# Shaping an antibody against ribosomal protein uL18

An isoleucine sits in a short loop between two strands of uL18, a protein of the bacterial large ribosomal subunit, and the heavy chain of the starting antibody Fv gathers around it. Everything said here about binding, structures and outcomes alike, comes from computed predictions rather than measurement.

Target sequence: MVTKEQRRQKIKARVRGKISGTQEKPRLTVFRSNKQIYAQLIDDIAGRTLASASSLKLEMTGSKKEIAAKVGDEIAKAATEAGISTVVFDRNGYLFHGRIKELADAARKGGLKF

Starting design: VH: QVQLQQSGPGLVKPSGTLSLTCAVSGASISSGYALSWVRQSPGRGLEWIGGIVNGRRTYYSPSLKSRVTMSVDQPKNQFSLHLTSVTAADTAVYYCARAQGGDEYWGQGTLVTVSS VL: DIQLTQSPSSLSVSVGDRVTITCRASQAIFKTLAWYQQKPGKAPKLLLYAASTLQSGVPSRFSGSGSGTDFTLTISSLQPEDFATYYCQHNYGNLFFGGGTKVEIK

Antibody residues carry the prefix H: or L: for the heavy or light chain and are numbered sequentially along each. Target residues have no prefix.

That isoleucine, Ile45, lies against H:Ala34, H:Trp48, H:Val53 and H:Tyr59. Just beyond it, Gly47 pairs its backbone with H:Gly101, and Arg48 hydrogen-bonds to L:Tyr36 and L:Gln89. CDR-H2 meets the helix at Arg16 to Lys18, while the light chain reaches Gln23, Glu24, Asp43, Ala82 and Gly83. Each step is made from, and compared with, the working design, meaning the best one so far.

## Step 1: H:Q100H, L:A34V and L:Y49P

With H:Q100H, L:A34V and L:Y49P, the antibody is predicted to bind more weakly, so the starting design stays. The original side chains only graze the strand from Gly47 to Thr49, and the variant cannot be placed reliably on the target. Proline in the framework may distort the surface facing Arg48, but its effect cannot be separated from the other swaps.

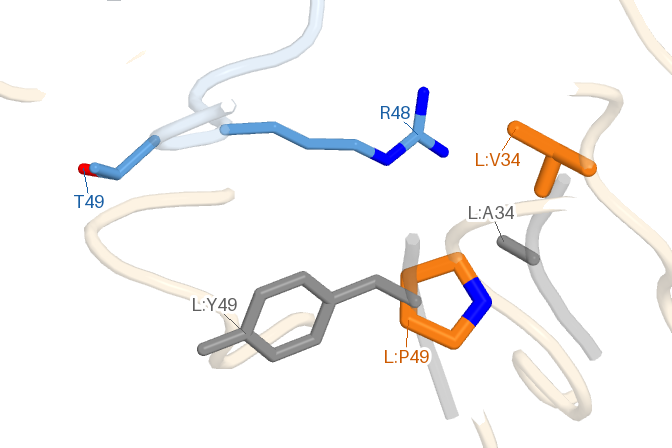
L:A34V and L:Y49P beside Arg48 and Thr49, with old side chains in gray, new ones in orange and target residues in blue. In every panel, a dashed line is a polar contact in that particular model; a bond that most other predictions lack is treated as absent in the text.

## Step 2: H:S31G, L:F30Y and L:L95Y

The swaps H:S31G, L:F30Y and L:L95Y give tighter predicted binding, and all three enter the working design. Where L:Leu95 only brushes Ile45, L:Tyr95 rests against it and hydrogen-bonds to the Ala46 backbone. L:Tyr30 covers Ala82 and Gly83 as the phenylalanine does, and heavy position 31 has no lasting contact either way. Elsewhere, H:Arg57 gains a hydrogen bond to Ser20. L:Tyr95, offering a ring to the isoleucine and a hydroxyl to the backbone, is a plausible contributor, though it is not tested alone.

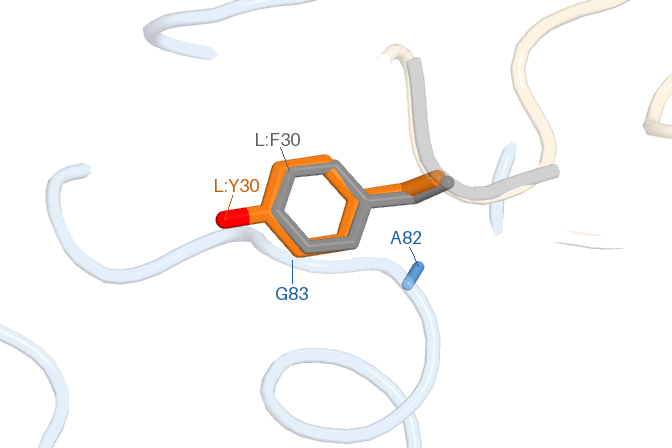
L:F30Y with the target's Ala82 and Gly83.

## Step 3: L:Y49F and L:G93Q

Combining L:Y49F with L:G93Q leaves predicted binding essentially unchanged, and neither is kept. L:Phe49 lies against Arg48 just as the tyrosine does, suggesting that the hydroxyl adds little. L:Gln93 gives up the glycine's backbone hydrogen bond to Glu24, while H:Asn54 settles against Arg16 and L:Tyr95 bonds to Asp43. These changes may roughly cancel.

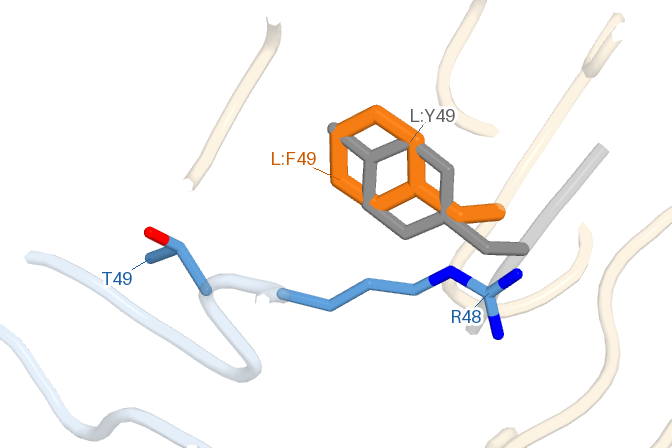
L:Y49F next to Arg48 and Thr49.

## Step 4: H:G102S, L:Y30V and L:N91W

Predicted binding weakens with H:G102S, L:Y30V and L:N91W, and the variant is dropped. The swaps remove the ring covering Ala82 and Gly83 and the asparagine bonded to Asp43, while H:Gly102 has no stable contact to lose. No dependable arrangement of the complex emerges, so lost coverage and crowding by tryptophan remain only possibilities.

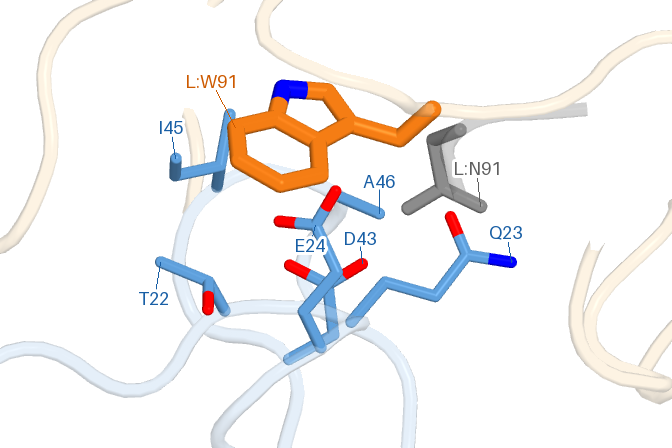
L:N91W among Gln23, Asp43, Ile45 and neighboring target residues.

## Step 5: H:A34L, H:Y59M and L:Y95L

The variant carrying H:A34L, H:Y59M and L:Y95L is predicted to bind far more weakly and is set aside. All three original residues touch Ile45, and the tyrosines also hydrogen-bond to Ser20 and the Ala46 backbone. The variant's position is uncertain, but its new side chains cannot make those bonds, and leucine may overfill the alanine's space. Hydrophobicity alone appears insufficient around Ile45.

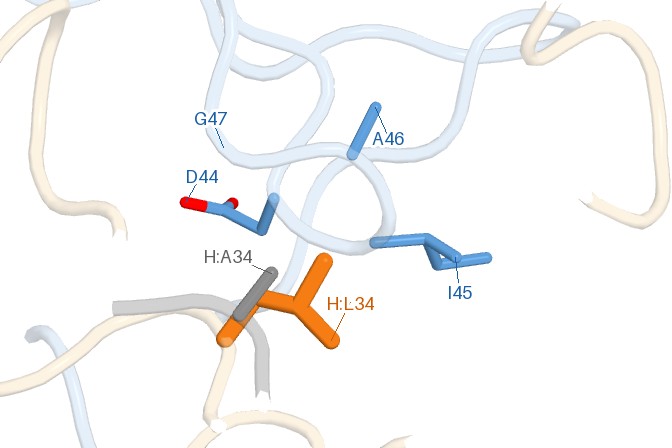
H:A34L beside the target segment from Asp44 to Gly47.

## Step 6: H:R57Y and H:E104K

Together, H:R57Y and H:E104K weaken predicted binding sharply, leaving the working design as it is. H:Arg57 contacts Ile19 and hydrogen-bonds to Ser20 and the Lys18 backbone, while H:Glu104 forms a salt bridge with Arg48. The variant has no trustworthy placement. Lysine would bring a positive charge toward Arg48, a likely penalty, although losing H:Arg57 could also matter.

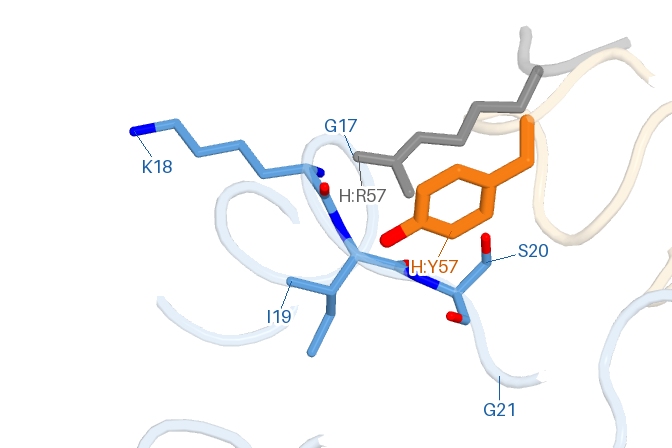
H:R57Y near Gly17 to Gly21, with the variant superimposed on the earlier design's pose.

## Step 7: H:G101N and L:N91Y

With H:G101N and L:N91Y, the antibody is predicted to bind more tightly and becomes the working design. H:Asn101 preserves the backbone pairing with Gly47. L:Tyr91 trades a hydrogen bond to Asp43 for contact with Ala46, Arg48 and Leu50, whose nonpolar portions plausibly suit a broad ring. Neither swap is tested alone.

The surroundings adjust as well. H:Asn54 meets Arg16, H:Tyr59 reaches Thr22, L:Thr32 eases off Gln23, and the backbone bond from L:Gly93 moves from Glu24 to Gln23.

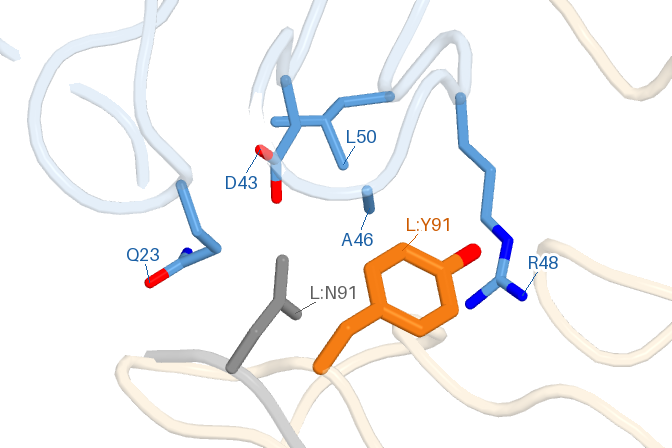
L:N91Y with Gln23, Asp43, Ala46, Arg48 and Leu50.

## Step 8: H:G32I

The single swap H:G32I gives weaker predicted binding and is not retained. Glycine skims Arg16 and Asp44, whereas isoleucine finds no consistent partner. The contacts explain little, though the loop may need glycine's compactness or backbone freedom.

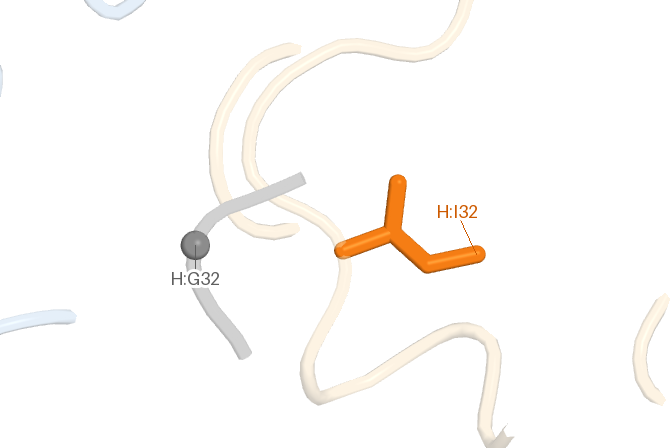
H:G32I with the old binder superimposed on the new pose and no target residue near enough to draw.

## Step 9: H:D103E

After H:D103E, predicted binding is about the same, so the aspartate stays. Neither side chain engages the target steadily, and lengthening this one while keeping its charge seems to matter little.

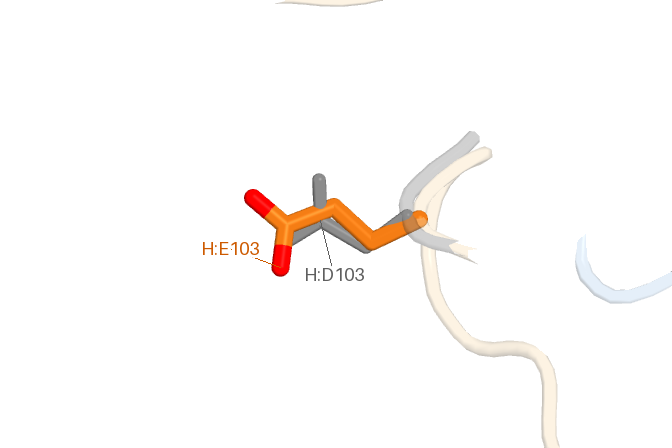
H:D103E, with no target residue close enough to show.

## Step 10: H:V53Y

On its own, H:V53Y makes predicted binding far weaker, and valine is kept. H:Val53 fits against Asp44 and Ile45, while the tyrosine variant has no convincing docked position. The likeliest reading is that a large ring does not fit so close to the target loop.

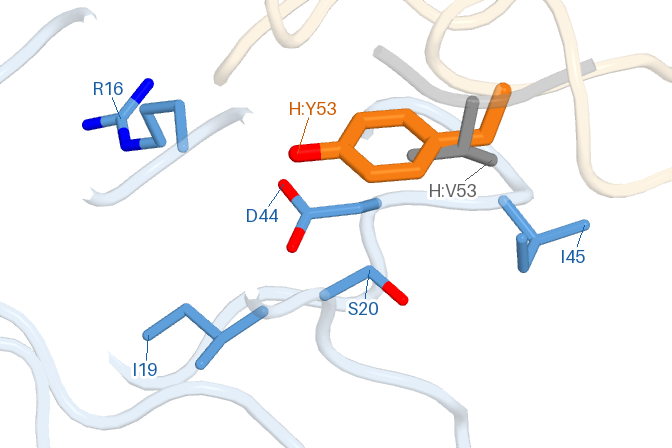
H:V53Y amid Arg16, Ile19, Ser20, Asp44 and Ile45.

## Step 11: H:E104R and L:Y91N

An antibody with H:E104R and L:Y91N is predicted to bind much more weakly, and both swaps are discarded. They remove the salt bridge to Arg48 and the ring lying across Ala46, Arg48 and Leu50, leaving the binding geometry unresolved. Earlier designs dock with L:Asn91, so suspicion falls on the charge reversal, as in step 6, though neither step isolates it.

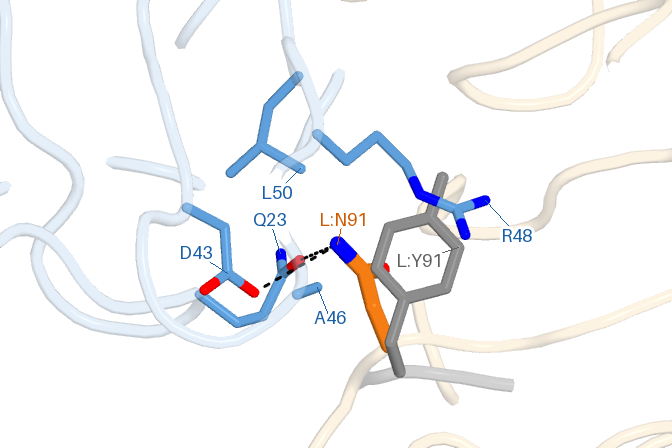
L:Y91N shown with Gln23, Asp43, Ala46, Arg48 and Leu50.

## Step 12: H:Y59T

Predicted binding is weaker with H:Y59T, so the tyrosine remains. H:Tyr59 spans Thr22 and Ile45 and hydrogen-bonds to Ser20, whereas threonine scarcely reaches Ile45. H:Asn54 also loses its hold on Arg16, and L:Gly93 its bond to Gln23, suggesting that the ring helps seat the wider interface.

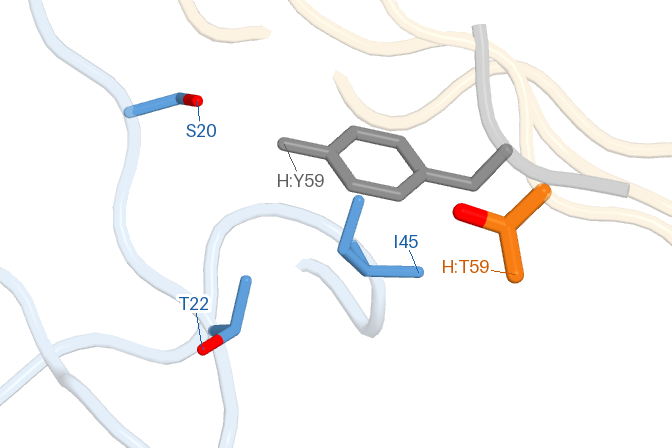
H:Y59T alongside Ser20, Thr22 and Ile45.

## Step 13: H:Y59L and L:G93R

Pairing H:Y59L with L:G93R weakens predicted binding, and the working design stands. Leucine, like threonine, keeps only a glancing contact with Ile45, and H:Asn54 again parts from Arg16. L:Arg93 exchanges the backbone bond to Gln23 for a salt bridge with Glu24, and the H:Gly32 backbone bonds to Arg16. Given step 12, these gains probably fail to repay the missing tyrosine.

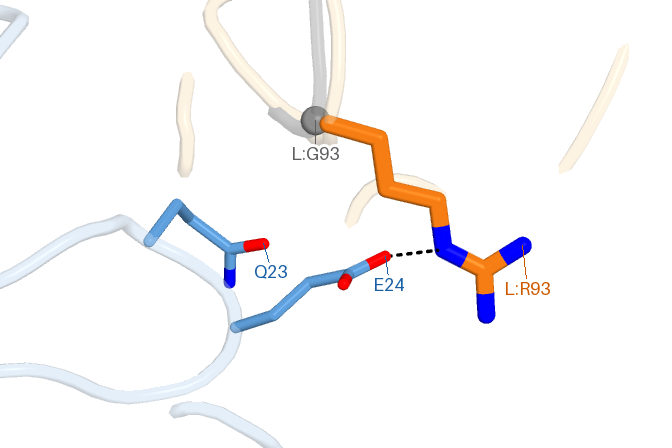
L:G93R beside Gln23 and Glu24.

## Step 14: H:A34K, L:A34E and L:Y91F

The set H:A34K, L:A34E and L:Y91F brings a large drop in predicted binding and is not carried forward. No reliable complex is available to inspect. Lysine replaces an alanine that touches Ile45, where bulk and charge would probably be costly. Glutamate replaces one at the edge of Arg48 and may lack room despite its complementary charge. L:Phe91 keeps the ring, and the effect of losing the hydroxyl is unknown.

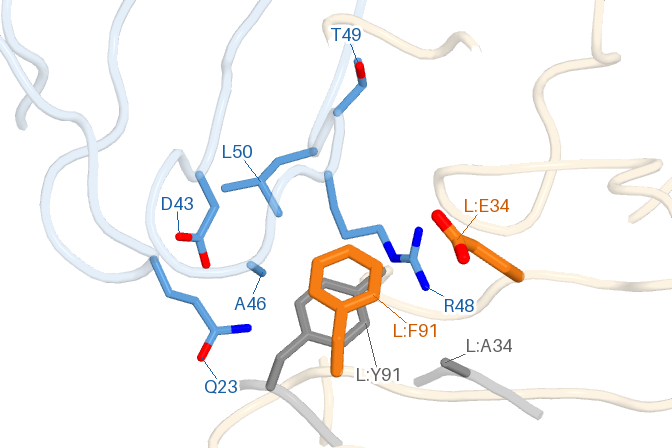
L:Y91F and L:A34E with target residues including Asp43, Arg48 and Leu50.

## Step 15: L:Y30P and L:G93F

With L:Y30P and L:G93F, the design is predicted to bind more weakly, so neither is adopted. Proline keeps contact with Ala82 but loses Gly83. L:Phe93 retains the backbone bond to Gln23 and leans on Glu24, while L:Thr32 meets Leu50 and the L:Tyr92 backbone bonds to Gln23. Given these gains, contacts alone do not explain the result, though proline may reshape CDR-L1 unfavorably.

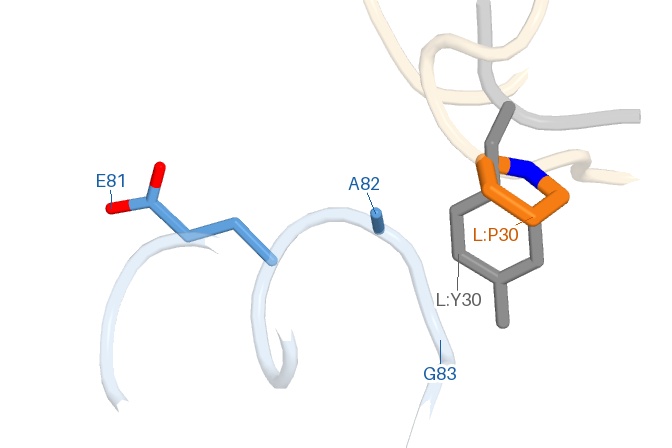
L:Y30P next to Glu81, Ala82 and Gly83.

## Step 16: L:T32H

The L:T32H variant is predicted to bind more tightly and becomes the working design. Threonine only just reaches Gln23 and Leu50, whereas histidine rests on Leu50 and hydrogen-bonds to the Ala82 backbone. Its polar ring seems suited to a spot where a hydrophobic side chain adjoins available backbone.

CDR-L3 also resettles, with Gln23 gaining hydrogen bonds from L:Tyr95 and the backbones of L:Tyr91 and L:Asn94. Meanwhile L:Tyr91 leaves Ala46, and L:Tyr92 leaves Gln23.

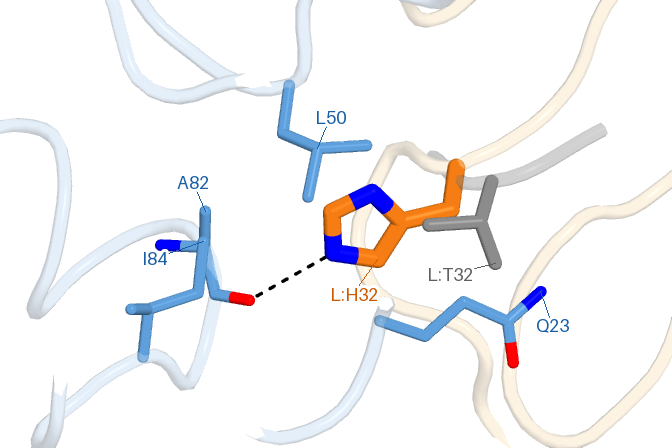
L:T32H among Gln23, Leu50, Ala82 and Ile84.

## What this target wants from a binder

The best design overall is that of step 16, carrying H:S31G, H:G101N, L:F30Y, L:T32H, L:N91Y and L:L95Y. It is predicted to bind far more tightly than the start, and its interface is modelled with moderate confidence.

Final design: VH: QVQLQQSGPGLVKPSGTLSLTCAVSGASISGGYALSWVRQSPGRGLEWIGGIVNGRRTYYSPSLKSRVTMSVDQPKNQFSLHLTSVTAADTAVYYCARAQNGDEYWGQGTLVTVSS VL: DIQLTQSPSSLSVSVGDRVTITCRASQAIYKHLAWYQQKPGKAPKLLLYAASTLQSGVPSRFSGSGSGTDFTLTISSLQPEDFATYYCQHYYGNYFFGGGTKVEIK

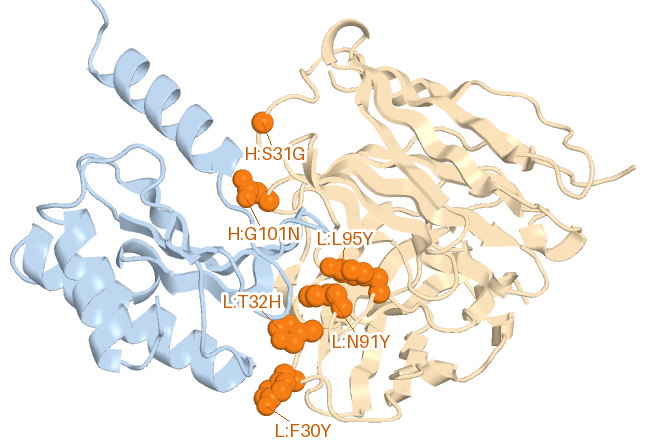
The whole final complex, with the target in pale blue, the antibody in pale orange and side chains that differ from the start as orange spheres.

Around Ile45 and Ala46, the predictions favor a close fit of compact residues, H:Ala34 and H:Val53, and aromatic ones, H:Trp48, H:Tyr59 and L:Tyr95. Single swaps directly support the valine and H:Tyr59. For Arg48, they favor an acidic partner in H:Glu104, hydrogen bonds from L:Tyr36 and L:Gln89, and the rings of L:Tyr49 and L:Tyr91.

At the edges, the favored design lays L:Tyr30 over Ala82 and Gly83 and links Leu50 to Ala82 through the polar ring of L:His32. CDR-L3 holds Gln23 largely through its backbone, H:Gly32 and H:Asn54 engage Arg16, and H:Gly102 now supplies the backbone pairing with Gly47.

The predictions argue against bulk at heavy positions 32 and 53 and against shortening H:Tyr59. Less directly, because those swaps come in groups, they discourage enlarging either chain's Ala34, placing a positive charge at heavy position 104, or introducing proline at light position 30 or 49.